# Side-chain choices in an antibody against a HigA antitoxin

A surface that mixes exposed hydrocarbon with acidic side chains poses a double problem: a binder must cover the nonpolar parts without stripping water from charges it cannot pair. The target here, a bacterial addiction module antidote protein of the HigA family, presented such a surface across its helices and loops.

Target sequence: MREVPYPHPGEILLEEYLKPLGLTQYRLAKAIGVPAPRIGEIVAERRSITADTGLRLSRFFGQSPEFWTGLQASYDREMTRDLMADTLAAIVPWSELSKVTPAAKAAAPRAATSGKRSSRS

Starting antibody Fv: VH: EVQLVESGGGLVQPGGSLRLSCAASGFTVRDSYMNWVRQAPGKGLEWVSWIFRYYPNSYYADSVKGRFTISRDNAKNSLSLQMNSLRDEDTAVYYCARRDSSSSENGMDVWGQGTTVTVSS VL: DIQMTQSPSSVSASVGDRVTITCRASQGINKLLAWYQQKPGKAPKFLIYAASNLASGVPSRFSGSGSGTDFTLTISSLQPEDFATYYCLQYLFNSYTFGGGTKVEIK

Backbone model:
């Protein structure tokens, strides 16, 4: 059972495309001209979908060119956001930095003490 | 128990804009594939758009591409459709519908009662 | 996009009759086809998914069959409450397509 809240693109490929279509990983790899281990690694969630593979998949399934690469980008962003939440909270947005008046010498940016509020959406 | 309620329909001139909303109860919009489907007076059903579960990735019928934007608000547990550059042929009852993500074989199982959009000079 | 050709566009039948409605996809969609019933002024009602599985609460007189490109909805013994318009929906890829609809009228 998956406990991660973000489905990896490989899970989507396996569960929503390969299984419903009765399409094996080998047949998919042959059809799009990639080595079979590449599809296996993507489905096993050990390999990201690159631009090359994503375009081949989108062509094969009749999807927009950015379908698979878009899913991969969304997955990577959400996983990275979770991993670096504290780091992101320490970055002061330009909108807060730019409120320093011109007459006051712009000091080196002051990292806010713990920015626990509203860092997510 | 599980319910979808659309709102925001009305009369608008060609070239105008309108934003539809769909409030969900009894389930989490984020975890489902959400759809807009429309029906022009006296005509059949036409799929308009769907948005991926969890991610903002979305897809559109050719007839609305570039003019309509589907989105969701997880805090309000709601779905939206921003409609720009409206045309006479966009006149329809607009339904929101859920496709449950528990199986890739599921269809659109929960529907709202619809909201009417009329585009007229 | 995948075109769905639904036939007939309408049928008149008596209570107790067997009614058959067909949908043909312009390319293979495996079994990812659903059927919906719609009565005037109401939202569509979910009947069948994955070509042949009845949705919860749907009477057993409804059945679906087919795979690939050719699909059939059958009402084995038409009842007065079955007067409605029926739509198929393909939902395989990133674009979904409804059939044109079949109006079933009770004589």
């Amino acid at each position: 059972m998956r406990e991660v809240p973000y489905p990896h693109p490989g899970e989507i490929l396996l569960e929503e495309y390969l299984k419903p279509l009765g399409l094996t990983q080998y047949r998919l790899a042959k059809a799009i001209g990639v080595p079979a281990p590449r599809i296996g690694e993507i489905v096993a969630e050990r390999r990201s979908i690159t631009a090359d593979t994503g375009l081949r998949l989108s062509r094969f399934f009749g999807q927009s060119p950015e379908f698979w690469t878009g899913l991969q980008a969304s997955y990577d962003r959400e996983m990275t956001r979770d991993l670096m939440a504290d780091t992101l909270a320490a970055i002061v947005p330009w909108s807060e930095l730019s409120k320093v008046t011109p007459a006051a010498k712009a000091a080196a940016p002051r990292a806010a003490t713990s920015g626990k509020r509203s860092s997510r959406s | 128990e599980v319910q979808l309620v659309e709102s925001g329909g009305g009369l608008v001139q060609p070239g105008g804009s309108l934003r539809l909303s769909c409030a969900a109860s009894g389930f989490t919009v984020r975890d489902s594939y959400m759809n807009w489907v429309r029906q022009a007076p006296g005509k059949g059903l036409e799929w308009v758009s769907w948005i991926f579960r969890y991610y903002p990735n979305s897809y559109y019928a050719d007839s609305v591409k570039g003019r309509f934007t589907i989105s969701r608000d997880n805090a309000k547990n709601s779905l939206s459709l921003q409609m720009n550059s409206l045309r006479d042929e966009d006149t329809a009852v607009y339904y929101c519908a859920r496709r449950d993500s528990s199986s890739s074989e599921n269809g659109m199982d929960v529907w709202g009662q619809g909201t009417t959009v009329t585009v007229s000079s | 996009d995948i075109q769905m050709t639904q036939s007939p566009s309408s049928v008149s039948a008596s209570v107790g009759d067997r009614v058959t409605i067909t949908c043909r996809a312009s390319q293979g969609i495996n079994k990812l086809l659903a059927w919906y019933q719609q009565k005037p002024g109401k939202a569509p009602k979910f009947l069948i998914y994955a070509a042949s599985n009845l949705a919860s609460g749907v009477p057993s007189r409804f059945s679906g069959s087919g795979s690939g490109t050719d699909f059939t909805l059958t009402i084995s013994s038409l009842q007065p409450e079955d007067f409605a318009t029926y739509y198929c929906l393909q939902y395989l890829f990133n674009s979904y397509t409804f059939g044109g609809g079949t109006k079933v009228e009770i004589k």

All structures and binding effects described here were computed, not measured. Numbering runs sequentially along each chain, without a standard antibody scheme. Each design was compared with its parent, the best design up to that point.

## Heavy-chain N57I

In CDR-H2, heavy-chain N57 lay against target L71 and hydrogen-bonded to S74 and the backbone of G70. With isoleucine there, the design was predicted to bind far more weakly. No reliable bound structure emerged, but a side chain with no polar groups could not have kept those hydrogen bonds.

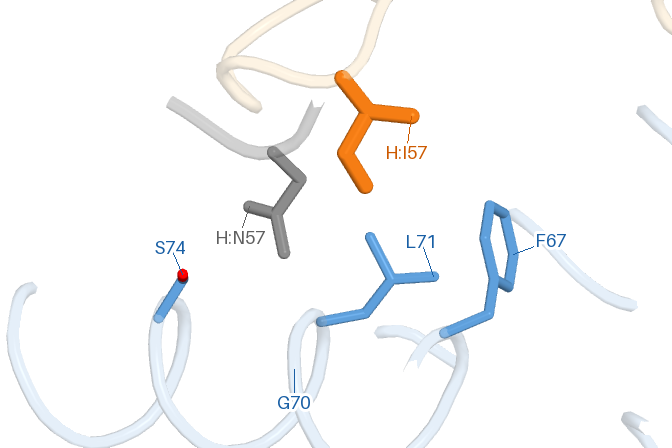
Heavy-chain N57I, with the old side chain in gray, the new one in orange, and target F67, G70, L71 and S74 in blue. Dashes in these pictures mark polar contacts in a single prediction; the discussion ignores those that don't recur across predictions.

## Heavy-chain Y33V

Heavy-chain Y33, in CDR-H1, rested on target E16 and hydrogen-bonded to it. Valine made predicted binding much weaker. The complex could not be modelled with confidence; presumably valine was too short and nonpolar to serve the glutamate.

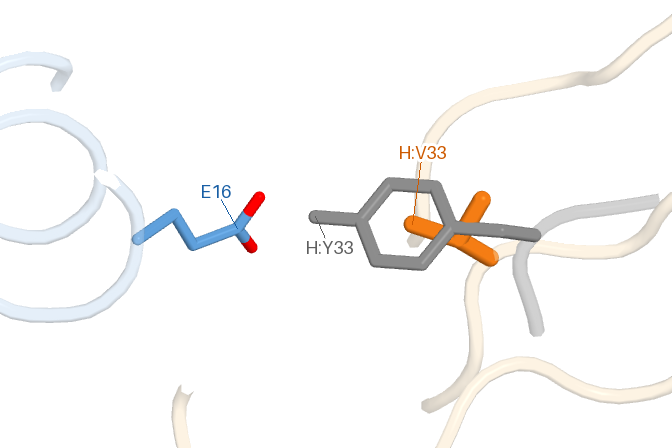
Heavy-chain Y33V beside target E16.

## Heavy-chain F52L

The ring of heavy-chain F52, in CDR-H2, covered target I12 and L71. The leucine design was predicted to bind more weakly. Its placement was uncertain, though the result suggested that this nonpolar patch preferred a broad, flat partner.

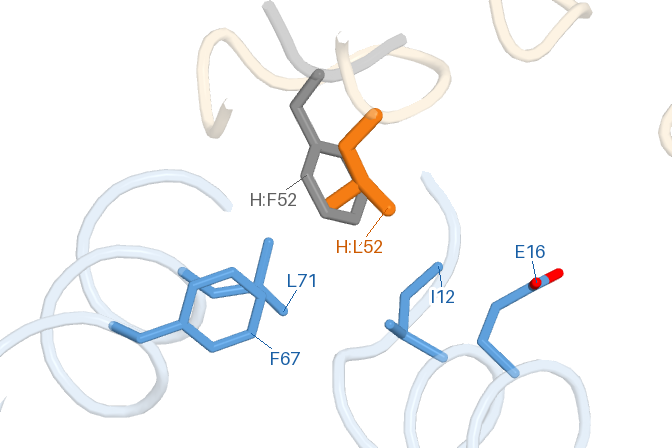
Heavy-chain F52L with target I12, E16, F67 and L71.

## Heavy-chain Y55T

Heavy-chain Y55, also in CDR-H2, nestled among target Y6, P7, S74 and Y75 and hydrogen-bonded to the P7 backbone. Threonine gave a design predicted to bind much more weakly, with no dependable structure. Although it kept a hydroxyl, it probably could not bridge the target's N-terminal loop and the neighboring helix.

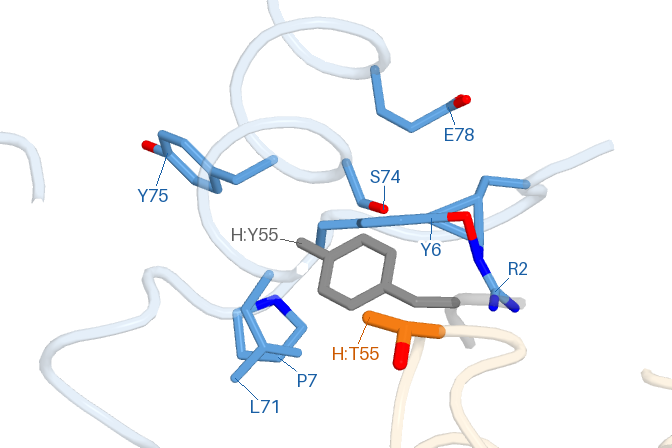
Heavy-chain Y55T amid target Y6, P7, S74 and Y75.

## Heavy-chain Y33K

Lysine replaced heavy-chain Y33, the hydrogen-bond partner of target E16. This design was predicted to bind more weakly, and its geometry remained unresolved. Lysine can pair with glutamate, but a flexible charge apparently did not substitute for a hydroxyl held on a rigid ring.

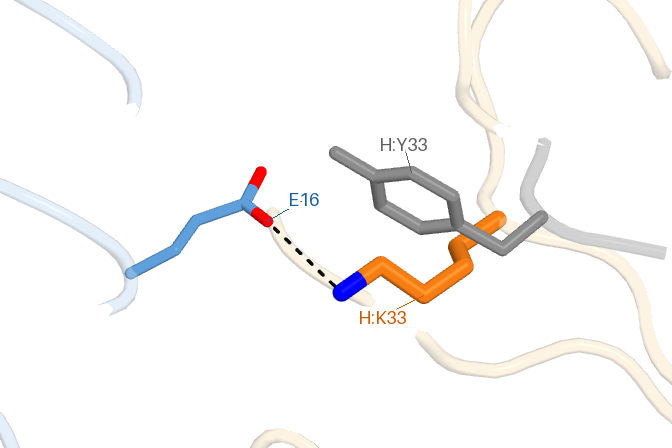
Heavy-chain Y33K near target E16.

## Light-chain F93V

In CDR-L3, light-chain F93 leaned on target F61. With valine, the antibody was predicted to bind far more tightly, and it replaced the starting design as parent. V93 sat against target G62 instead. The smaller side chain may have let the loops fit together more easily, although this contact alone did not explain so large a gain.

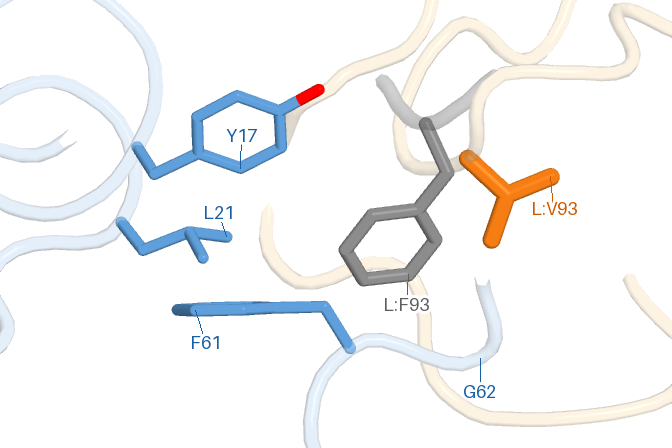
Light-chain F93V with target Y17, L21, F61 and G62.

## Heavy-chain Y55V

Valine next replaced heavy-chain Y55, whose ring spanned target Y6, P7, S74 and Y75. Predicted binding fell sharply, and no trustworthy complex was obtained. Valine likely shared threonine's lack of reach, and it had no hydroxyl to offer the target backbone.

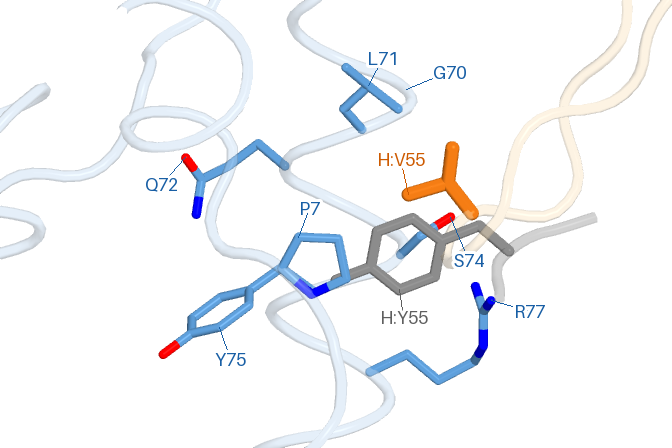
Heavy-chain Y55V overlaid on the parent's pose, near target P7, S74 and Y75.

## Light-chain N30M

In the parent, light-chain N30 of CDR-L1 touched target L21 and hydrogen-bonded to its backbone. The methionine design was predicted to bind more tightly and became the parent.

M30 reached target L21, F60 and F61, suggesting that covering this hydrophobic cluster was worth more than the hydrogen bond. Among other adjustments, light-chain L32 and L92 gained contact with target Y17, while heavy-chain R53 lost its salt bridge to target E16.

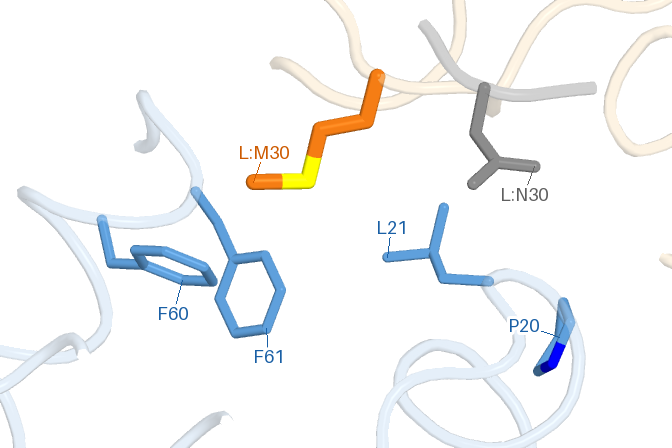
Light-chain N30M with target P20, L21, F60 and F61.

## Heavy-chain P56E/light-chain M30V

Heavy-chain P56, in CDR-H2, only grazed target S74 and R77, whereas light-chain M30 covered target L21, F60 and F61. With glutamate and valine in their respective places, the design was predicted to bind more weakly.

Heavy-chain E56 found no lasting partner, and light-chain V30 retained only target L21. Retreat from the aromatic pair was a plausible cause, but removing proline or adding charge could also have contributed.

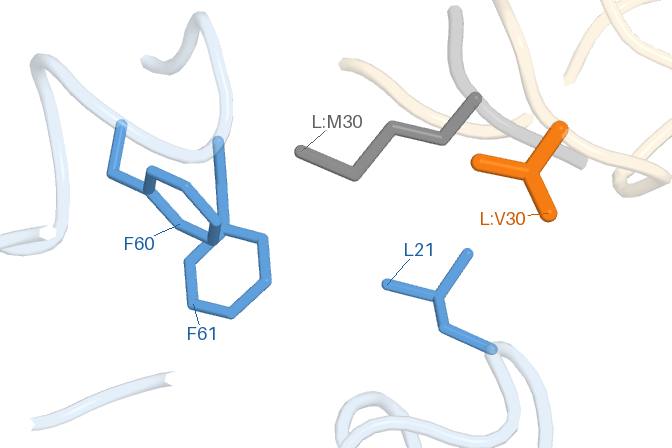
Light-chain M30V with target L21, F60 and F61.

## Heavy-chain N57T

Threonine took the place of heavy-chain N57, which still hydrogen-bonded to target S74 and the G70 backbone. The design was predicted to bind far more weakly and could not be placed reliably. Together with the isoleucine result, this suggested a need for the amide's reach and geometry, or a poor fit for β-branched side chains.

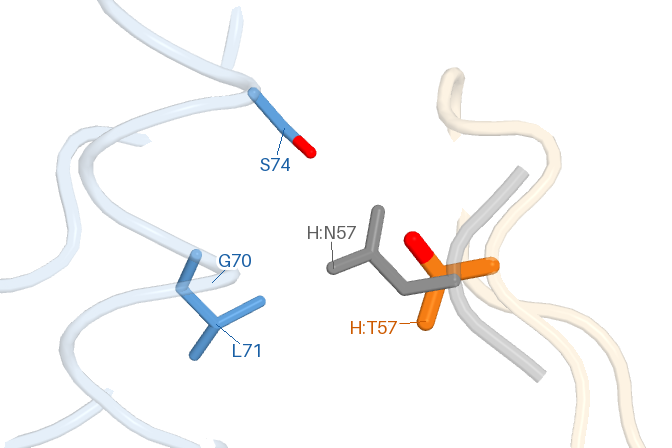
Heavy-chain N57T beside target G70, L71 and S74.

## Heavy-chain R53Y/Y54I

In CDR-H2, heavy-chain R53 touched target P7 and formed a salt bridge with E11, but lay near the like charge of target R2. Heavy-chain Y54 rested along target P5, Y6 and P7. The R53Y/Y54I design was predicted to bind more tightly, and both mutations were carried forward.

Heavy-chain Y53 met target V4 and P7, and heavy-chain I54 met target V4 and Y6. Heavy-chain R30, D31 and N106 also picked up target E3, V4 and E16, respectively. Better coverage of the N-terminal loop and relief of repulsion may have outweighed the lost salt bridge, but neither mutation was tested alone.

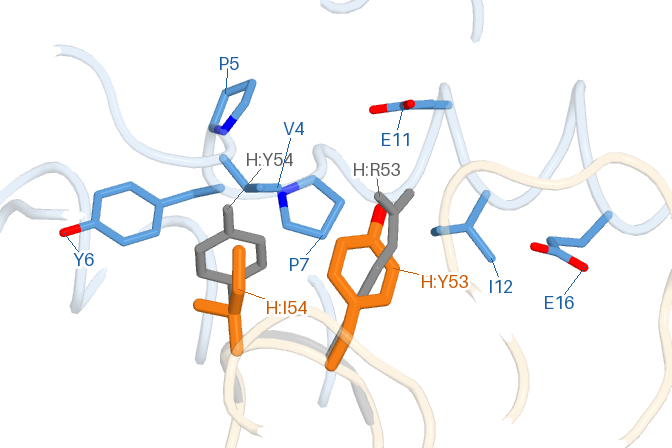
Heavy-chain R53Y/Y54I with target V4, P5, Y6, P7 and E11.

## Heavy-chain R99K/light-chain L92W

Heavy-chain R99, in CDR-H3, formed a salt bridge with target E16, while light-chain L92, in CDR-L3, contacted target Y17 and F61. Substituting lysine and tryptophan, respectively, weakened predicted binding.

Heavy-chain K99 held no stable contact. Light-chain W92 lay against target L21 and F61 and hydrogen-bonded to the F61 backbone, but the antibody shifted, and heavy-chain R30 and N106 lost their polar links. Either lysine's shorter reach or tryptophan's bulk could have been responsible.

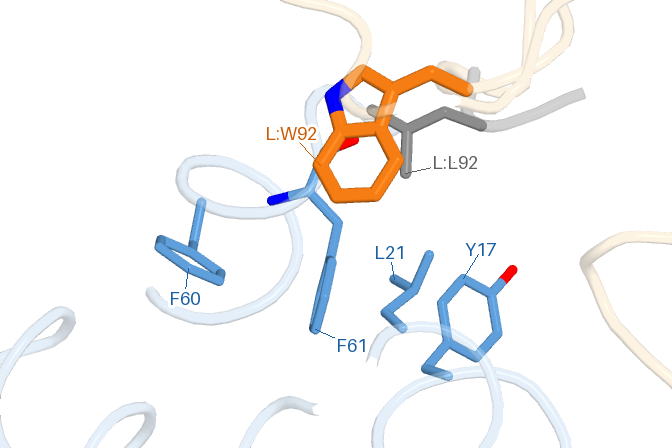
Light-chain L92W with target Y17, L21, F60 and F61.

## Light-chain L32W

Light-chain L32, in CDR-L1, sat against target Y17 and L21. With tryptophan there, the antibody was predicted to bind more weakly. W32 touched target P20 and L21, while heavy-chain R30, R99 and N106 lost their links to target E3 and E16. The larger ring probably disturbed the wider interface more than new contacts could repay.

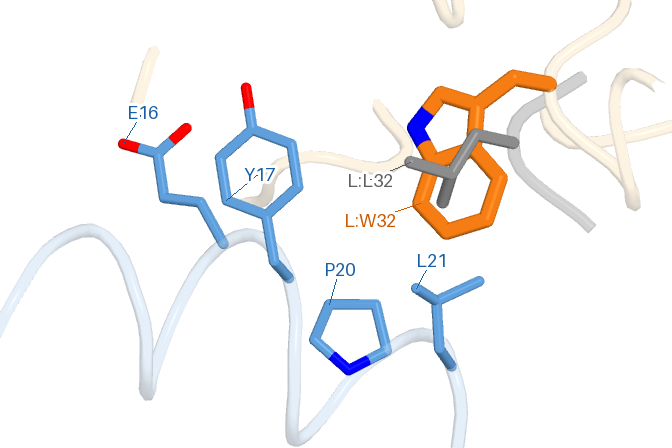
Light-chain L32W near target E16, Y17, P20 and L21.

## Heavy-chain Y55K

In the parent, heavy-chain Y55 contacted target E78 as well as Y6, P7, S74 and Y75, and kept its hydrogen bond to the P7 backbone. Lysine produced a design predicted to bind far more weakly. No convincing complex was modelled, but any attraction to target E78 apparently could not make up for the missing ring and hydroxyl.

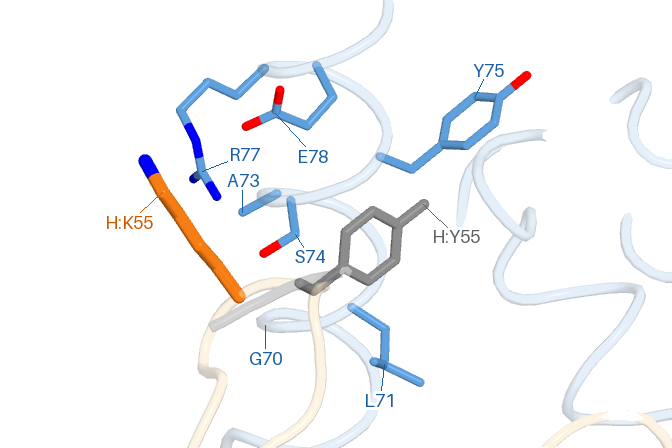
Heavy-chain Y55K overlaid on the parent's pose, near target S74, Y75, R77 and E78.

## Heavy-chain R30F

In CDR-H1, heavy-chain R30 paired with the charge of target E3. The phenylalanine design was predicted to bind more weakly. Its ring settled on no target residue, so the mutation seemingly gave up a salt bridge for nothing locally.

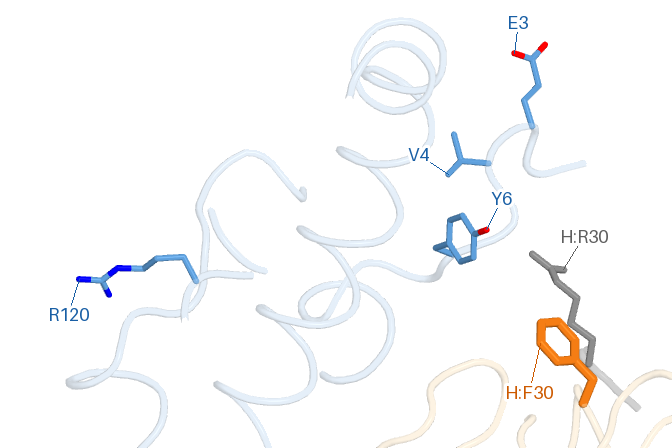
Heavy-chain R30F with target E3, V4, Y6 and R120.

## Heavy-chain Y55M

Methionine replaced heavy-chain Y55, which lay between target Y6 and P7 in the loop and S74, Y75 and E78 in the helix. The antibody was predicted to bind more weakly. M55 kept only target P7 and S74, without the backbone hydrogen bond. A long, uncharged side chain probably filled part of the ring's space, which would explain a milder loss than with threonine, valine or lysine.

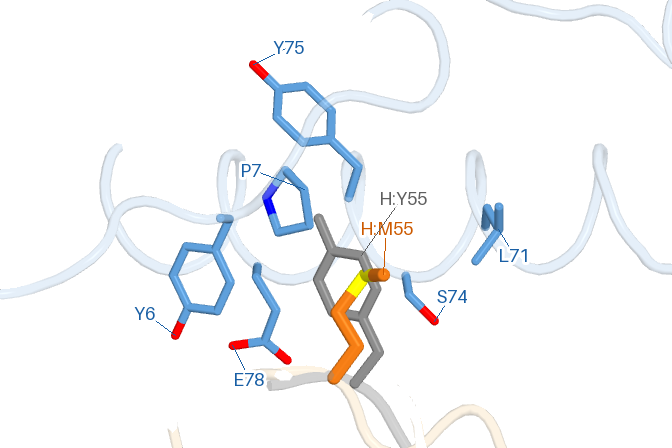
Heavy-chain Y55M among target Y6, P7, S74, Y75 and E78.

## The resulting antibody

The best design combined heavy-chain R53Y/Y54I with light-chain N30M/F93V. It was predicted to bind far more tightly than the starting antibody, and its interface was modelled with confidence.

Final antibody Fv: VH: EVQLVESGGGLVQPGGSLRLSCAASGFTVRDSYMNWVRQAPGKGLEWVSWIFYIYPNSYYADSVKGRFTISRDNAKNSLSLQMNSLRDEDTAVYYCARRDSSSSENGMDVWGQGTTVTVSS VL: DIQMTQSPSSVSASVGDRVTITCRASQGIMKLLAWYQQKPGKAPKFLIYAASNLASGVPSRFSGSGSGTDFTLTISSLQPEDFATYYCLQYLVNSYTFGGGTKVEIK

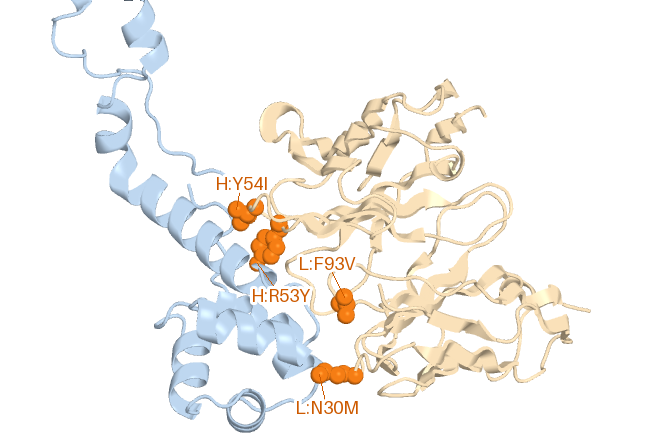
The whole final complex, with the target in pale blue, the antibody in pale orange, and the side chains that differ from the start as orange spheres.

## What this target wanted from a binder

The predictions favored an interface anchored by heavy-chain CDR-H2: tyrosine at position 55 between the target's N-terminal loop and helix, asparagine at 57 for hydrogen bonds to target G70 and S74, and phenylalanine at 52 over target I12 and L71. Tyrosine at 53 and isoleucine at 54 were favored as a pair beside target V4, Y6 and P7. The target's acidic side chains had well-placed partners in the best model, heavy-chain Y33, R99 and N106 for E16 and heavy-chain R30 for E3.

On the light chain, the predictions favored nonpolar side chains of moderate size: methionine at 30 to reach target L21, F60 and F61, leucine at 32, and valine at 93, although that valine had no steady contact in the final model. Leucine was also retained at 92, where no mutation was tested alone.

The models argued against β-branched replacements at heavy-chain 33, 55 and 57, against trading heavy-chain Y33 or Y55 for lysine merely because a glutamate lay nearby, and against bulky rings at light-chain 32 and 93.